A histidine at the start of a helix marked the binding site on the target, a GIY-YIG domain-containing protein from Paracoccus. Basic residues flanked it, with small alanines further along the helix and an aromatic strand nearby. The binder was a 69-residue minibinder. All structures were models, and every gain, loss or tie in binding was computed rather than measured.

Target sequence: MNLPDALCRDGTNPSQPGIYVWYVDGTPFYVGQCNSIGKRRRQYVRNITNLHAGAPYRKSKPGGYRHIHKALAAALTCGATIELHFVHNEPVKAERNKAERWWQHELSLRGKP

Starting binder sequence: DEDDEDGGDSLFRLGFLSNPKRRKFVLKRLPKHLQKLFKKGKNPKSPKDDFLYSVYMFKAIAQYLKENQ

In silico complex, binder last:
Amino acid sequence: MNLPDALCRDGTNPSQPGIYVWYVDGTPFYVGQCNSIGKRRRQYVRNITNLHAGAPYRKSKPGGYRHIHKALAAALTCGATIELHFVHNEPVKAERNKAERWWQHELSLRGKP
Amino acid sequence: DEDDEDGGDSLFRLGFLSNPKRRKFVLKRLPKHLQKLFKKGKNPKSPKDDFLYSVYMFKAIAQYLKENQ
């Protein structure tokens, strides 16, 4: 019952900031960015574990779990195949924000012209 | 705050639901009291309702995948 290790696509360096994508049963569900994919994955593991245990997200925001947290938790419960892909490095924050939006658009995960 | 979050949570951030046909499919399969929240892209405030929302939403997504594979 664990989230998968990140699959680092060709040319990526997991020790540098970049863009990641969660897939559920081969369908992209979410694009995000991180300073460290290892740390970001551990944050997801913590959130999913706590969600399954019925714990609040935060003391100040007990219902703060995001839709992706809920989707991954449900997918694990149902035995769906989950993948985490680290797809692009971009160490400059402003450029990483642009890359995140580009990946969201390219995967049809955010509307734009 | 301990998480690196990329902004707020919205329906479009779970990218599966950025497609209007997928949203409409999911909407039709939610209990009526959750449909309003779904249309607004909001989460329920109570933990009980939040859990029920997540269960119904994922079941609708799973049904969509079953019918569109």

The starting design was the first baseline. Its acidic N-terminal loop met target R40, R46 and R58, its L14 lay against target H67 and I68, and its third helix ran across target K70, A74 and C78.

After D6->N, the interface was predicted to be about as stable as before. Binder D6, in the N-terminal loop, had hydrogen-bonded to the backbone of target Q33 near the like-charged E100. Asparagine removed that charge, but gave no reliable pose to reveal any benefit. The baseline stayed.

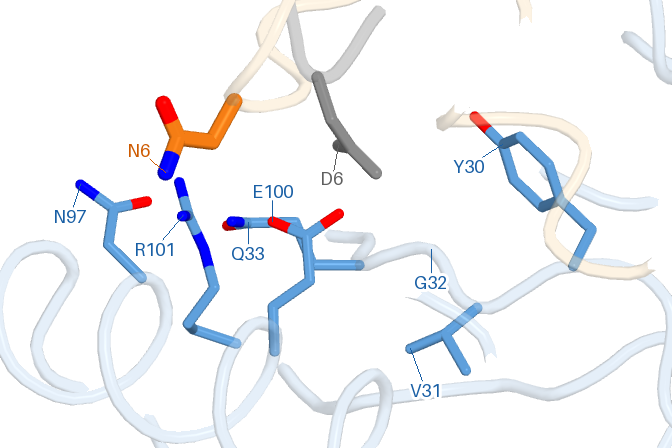
D6->N near target Q33 and E100, with the old side chain gray, the new one orange and target residues blue. Here and below, any dashes link polar atoms that lie close in one sampled model; the text counts only contacts that most of the models share.

G15->E with D50->T likely made a looser binder, and both were dropped. Binder G15, in the loop, had grazed target F29, S108 and L109, while helical D50 had a salt bridge to K70. The new pose was uncertain, so crowding by glutamate and loss of the bridge both remained possible causes.

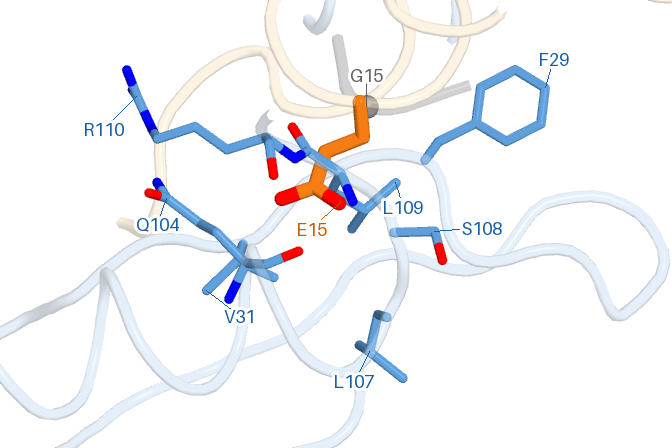
G15->E laid onto the earlier pose, near target F29, S108 and L109.

For M57->E, predicted binding moved neither up nor down. Methionine and glutamate alike only brushed target H67 from the third helix. The pose shifted and binder F12 gained packing on target F29, without net benefit, and the baseline stood.

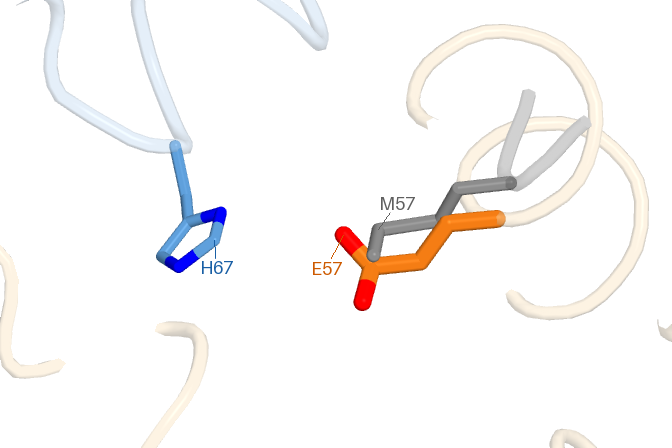
M57->E beside target H67.

D4->P, S10->A and S54->R together rendered the binder less sticky in the prediction and were discarded. The backbone of binder D4 had hydrogen-bonded to target R40 and Q43, S10 had skimmed H67, and helical S54 had rested on K70. Proline restricts the backbone and arginine could repel K70, but no dependable pose tested either idea.

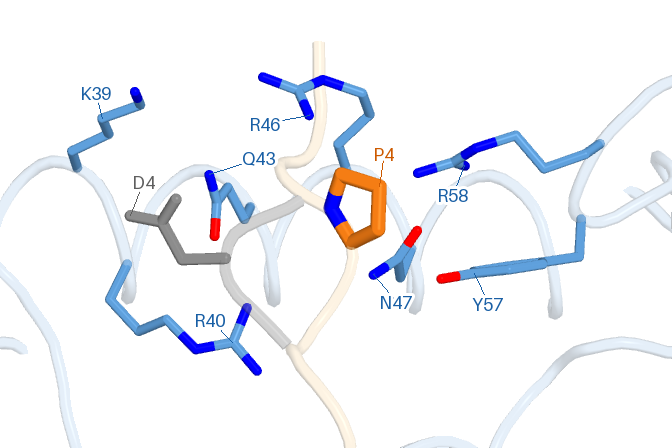
D4->P laid onto the earlier pose, near target R40 and Q43.

The modelled interface after E5->D, F12->Y and Y53->H was less stable, so the baseline remained. Binder E5 had lightly touched target R40 and R66, and F12 had grazed L109. Helical Y53 had packed on H67, which a smaller ring might cover less well, though the pose was unresolved and no mutation could be singled out.

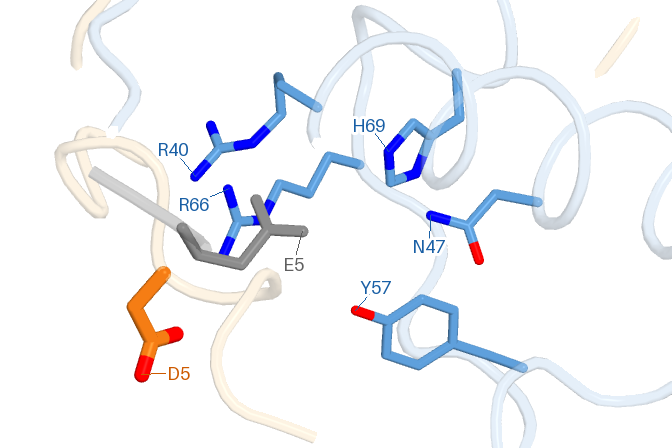
E5->D near target R40 and R66.

F12->Y with M57->F likely made a tighter binder, which became the baseline. Binder residue 12 went from grazing target L109 to packing on G111. Residue 57 went from brushing H67 to packing on both H67 and K70. An aromatic ring plausibly suited the histidine ring and the lysine's aliphatic stem, although the two mutations shared the credit.

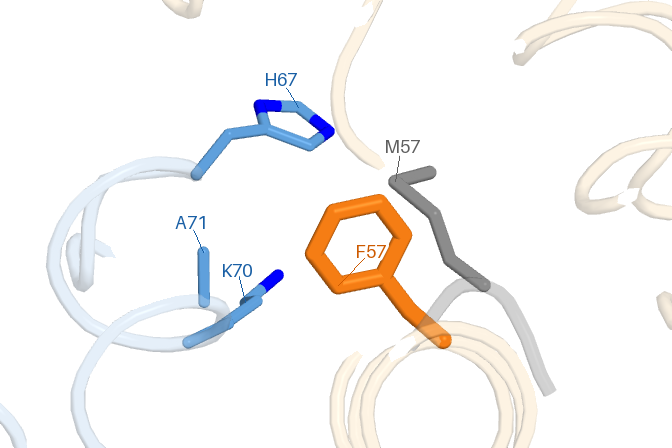
M57->F beside target H67 and K70.

With N43->Q, the predicted direction of binding was downward, and the mutation was left out. Binder N43, in a loop, had made only slight contact with target H67 in this baseline. Glutamine lengthened the same amide by one carbon and gave no trustworthy pose, so the contacts did not explain the loss.

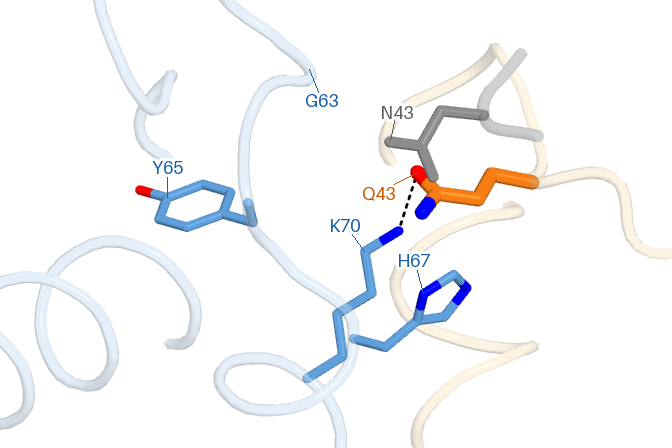
N43->Q near target H67 and K70.

D4->W, R22->M and A62->L left the binder less sticky in the model and were not kept. All sat at the margins, with binder D4 near target R40, Q43 and R66, R22 of the first helix near T27, and A62 of the third near A74 and C78. The added hydrophobic groups yielded no settled pose, leaving the cause open.

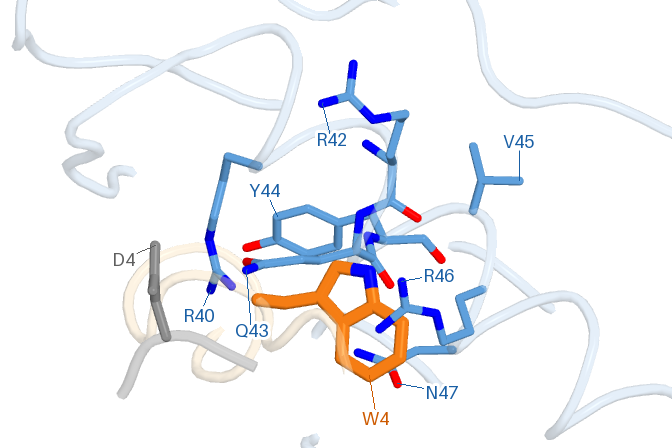
D4->W laid onto the earlier pose, near target R40 and Q43.

After F16->Y and L65->F, the interface was predicted to be far less stable, and the baseline held. Binder F16, in the loop, had packed on target F29 and paired with it backbone to backbone. Helical L65 had packed on V24 and A75. Both mutations enlarged side chains at nonpolar contacts, which may have been too snug, but the variant could not be placed reliably.

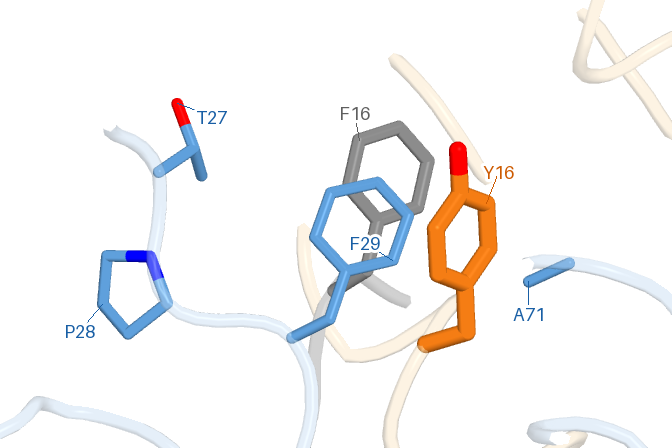
F16->Y laid onto the earlier pose, near target T27, F29 and A71.

R13->L with N43->Y likely made a much looser binder, and neither was retained. Binder R13, in the loop, had packed on and hydrogen-bonded to target Y30 and formed a salt bridge with E100. Leucine could supply neither polar bond. Binder N43 had only grazed H67, but without a firm pose the tyrosine could not be cleared.

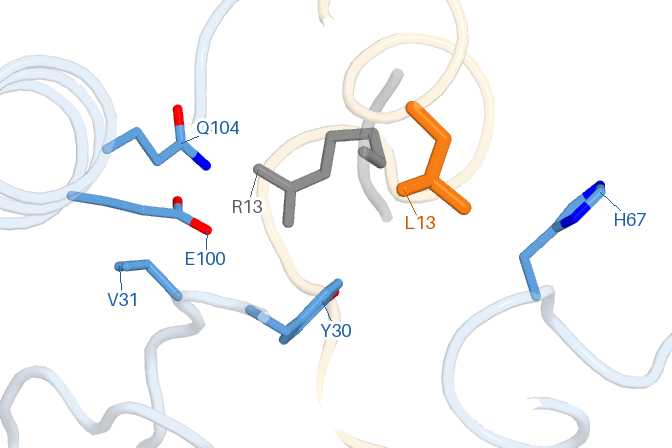
R13->L near target Y30 and E100.

For L14->W, F58->I and A62->W, computed binding went down, and the set was dropped. Binder L14 had nestled among target F29, H67, I68 and A71, where tryptophan may have been too large. On the third helix, F58 had covered target A73, A74 and T77, and A62 had skimmed A74 and C78. The new contacts were uncertain.

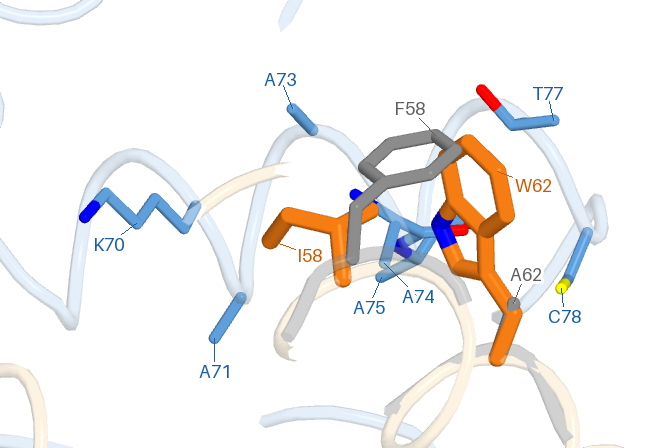
F58->I and A62->W laid onto the earlier pose, near target A74, T77 and C78.

R13->I, F58->I and I61->V were predicted to leave the binder far less sticky, so the baseline stayed. Isoleucine could not reproduce binder R13's bonds to target Y30 and E100. The other mutations shrank helical side chains that had lain on A74 and its neighbors. No reliable pose showed which loss mattered most.

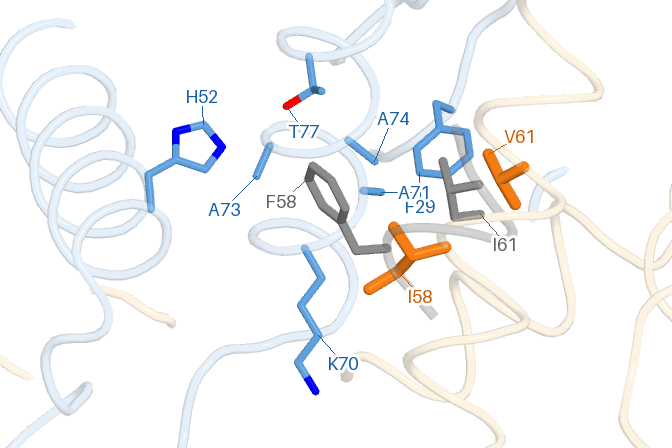
F58->I and I61->V near target A71, A74 and T77.

After F16->Y alone, the modelled interface was far less stable, and the mutation was discarded. One hydroxyl thus sufficed for a large loss, without L65->F. The pose was unresolved, but the hydroxyl plausibly lacked room or a polar partner where binder F16 had packed on target F29.

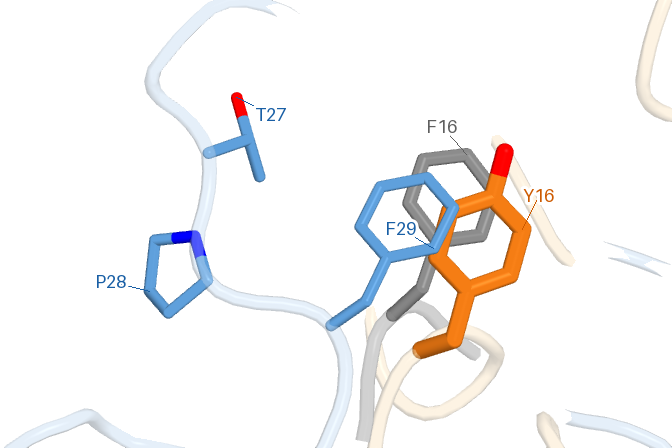
F16->Y laid onto the earlier pose, beside target T27, P28 and F29.

D4->T, D6->E and L14->P likely loosened binding and were not carried forward. Binder D4 had been peripheral, while D6 had bonded to target Y30 and R66. Proline may have bent the loop and given up L14's packing between target F29 and I68, though no convincing pose confirmed this.

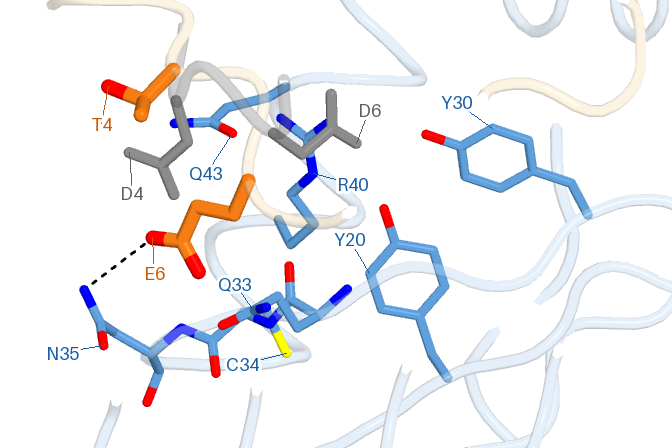
D6->E and D4->T near target Y30, R40 and Q43.

With R13->G, N43->Q and F58->T, predicted binding moved upward, making this variant the baseline. The pose shifted. Binder G13 lost the arginine's bonds and only grazed target Y30, H67 and I68. Binder Q43 now packed on target H67 and hydrogen-bonded to K70 and the Y65 backbone. T58 kept the packing on A74 but not on A73 or T77. Since N43->Q had fared worse alone, its effect apparently depended on its companions.

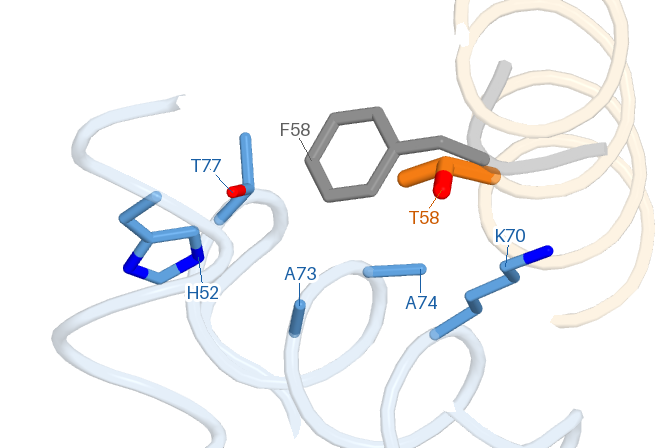
F58->T near target A73, A74 and T77.

G13->R made the binder stickier in the prediction and gave a new baseline. The restored arginine regained target Y30 and E100 and hydrogen-bonded to the V31 backbone. As the pose shifted, binder D9 recovered its contacts with target R66 and H67. The previous gain had therefore probably come despite the glycine. This variant also differed from the lone N43->Q variant only by F58->T, suggesting that threonine let the helix seat better alongside that glutamine.

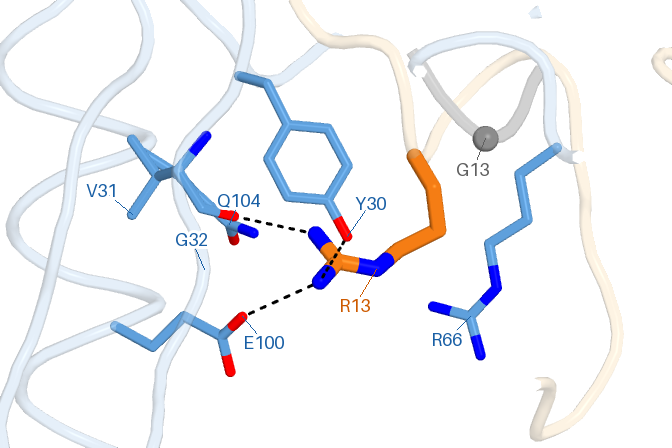
G13->R near target Y30, V31 and E100.

After K66->I, the predicted interface was about as stable as before, and the baseline was unchanged. Either side chain, near the end of the binder's third helix, packed on target C78, so the lysine's carbon stem seemed sufficient. A new salt bridge from binder D3 to target R46 brought no evident gain.

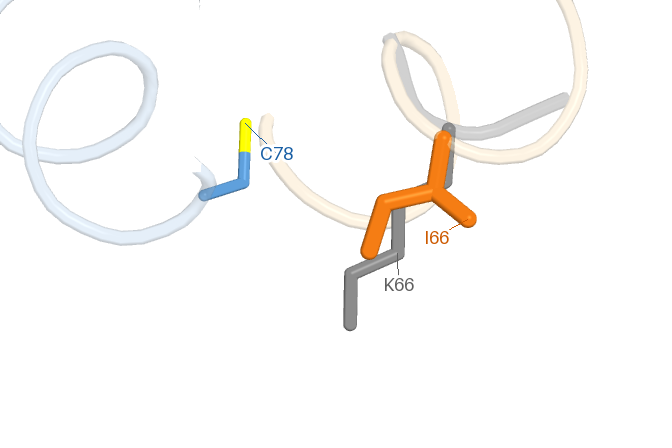
K66->I beside target C78.

R13->S with T58->I likely made a much looser binder and was dropped. Binder S13 held no steady contact, forfeiting target Y30, V31 and E100. In a shifted pose, I58 packed on F29 and A71 instead of A74, and binder I61 lost A71. New salt bridges from the acidic tail to target K39 and R46 did not compensate.

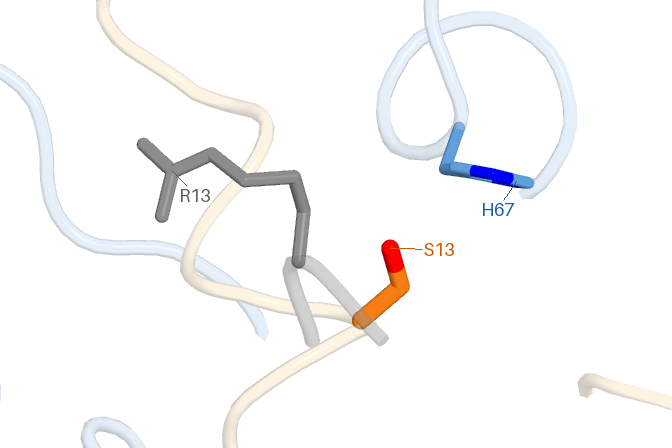
R13->S with the old binder laid onto the new pose, near target H67.

For D6->N with L11->F, predicted binding fell sharply, and the baseline stood. Binder D6 had formed a salt bridge with target R66, and L11 had packed on H67. Neither replacement kept a steady contact, and binder L14 lost target A71. D6->N had been neutral in the starting design, but its contacts had changed since, so either mutation could have been responsible.

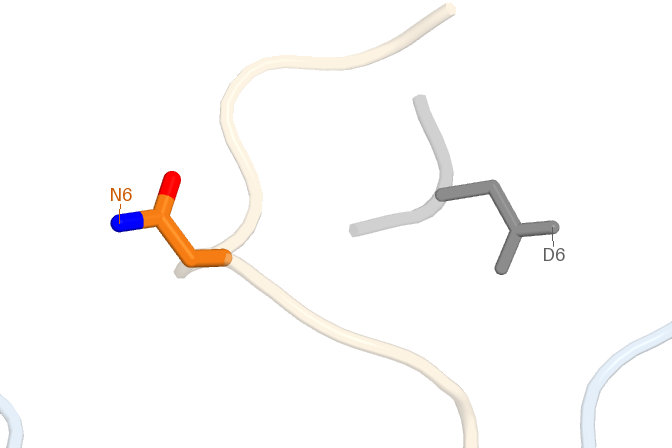
D6->N with the old binder laid onto the new pose, and no target residue close enough to be drawn.

The best design overall carried F12->Y, N43->Q, M57->F and F58->T. It was predicted to bind far better than the start, with a confidently modelled interface.

Final binder sequence: DEDDEDGGDSLYRLGFLSNPKRRKFVLKRLPKHLQKLFKKGKQPKSPKDDFLYSVYFTKAIAQYLKENQ

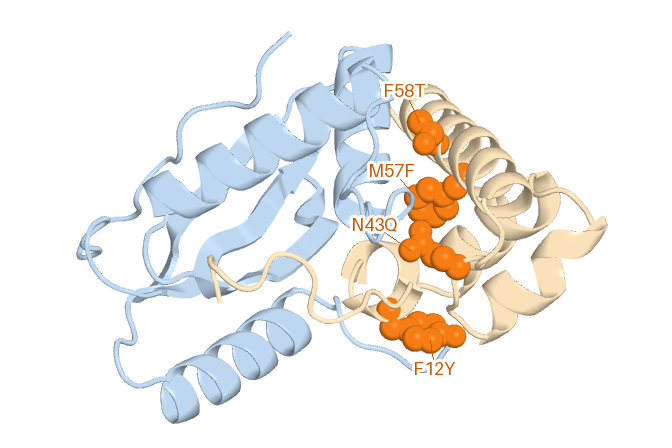
The final complex, with the target pale blue, the binder pale orange and side chains that differ from the start as orange spheres.

The predictions favored a binder that gripped the target's strand and surrounded its H67. At the strand, they favored arginine at binder position 13, reaching target Y30 and E100, and phenylalanine at 16 against F29. Binder L14 filled the nonpolar space between strand and helix. Around target R66, H67 and K70, the best model used acidic D6 and D9, aliphatic L11, aromatic Y53 and F57, and the binder's Q43 amide, which was favored only in company with T58. The target's alanine-rich face took a small threonine at 58 and aliphatic I61 and L65, while position 66 accepted lysine or isoleucine.

The clearest things to avoid, by these predictions, were tyrosine at binder position 16 and giving up the arginine at 13. Tryptophan or proline at 14, isoleucine at 58 and extra bulk at 11, 62 or 65 appeared only in disfavored combinations, and so were weaker warnings.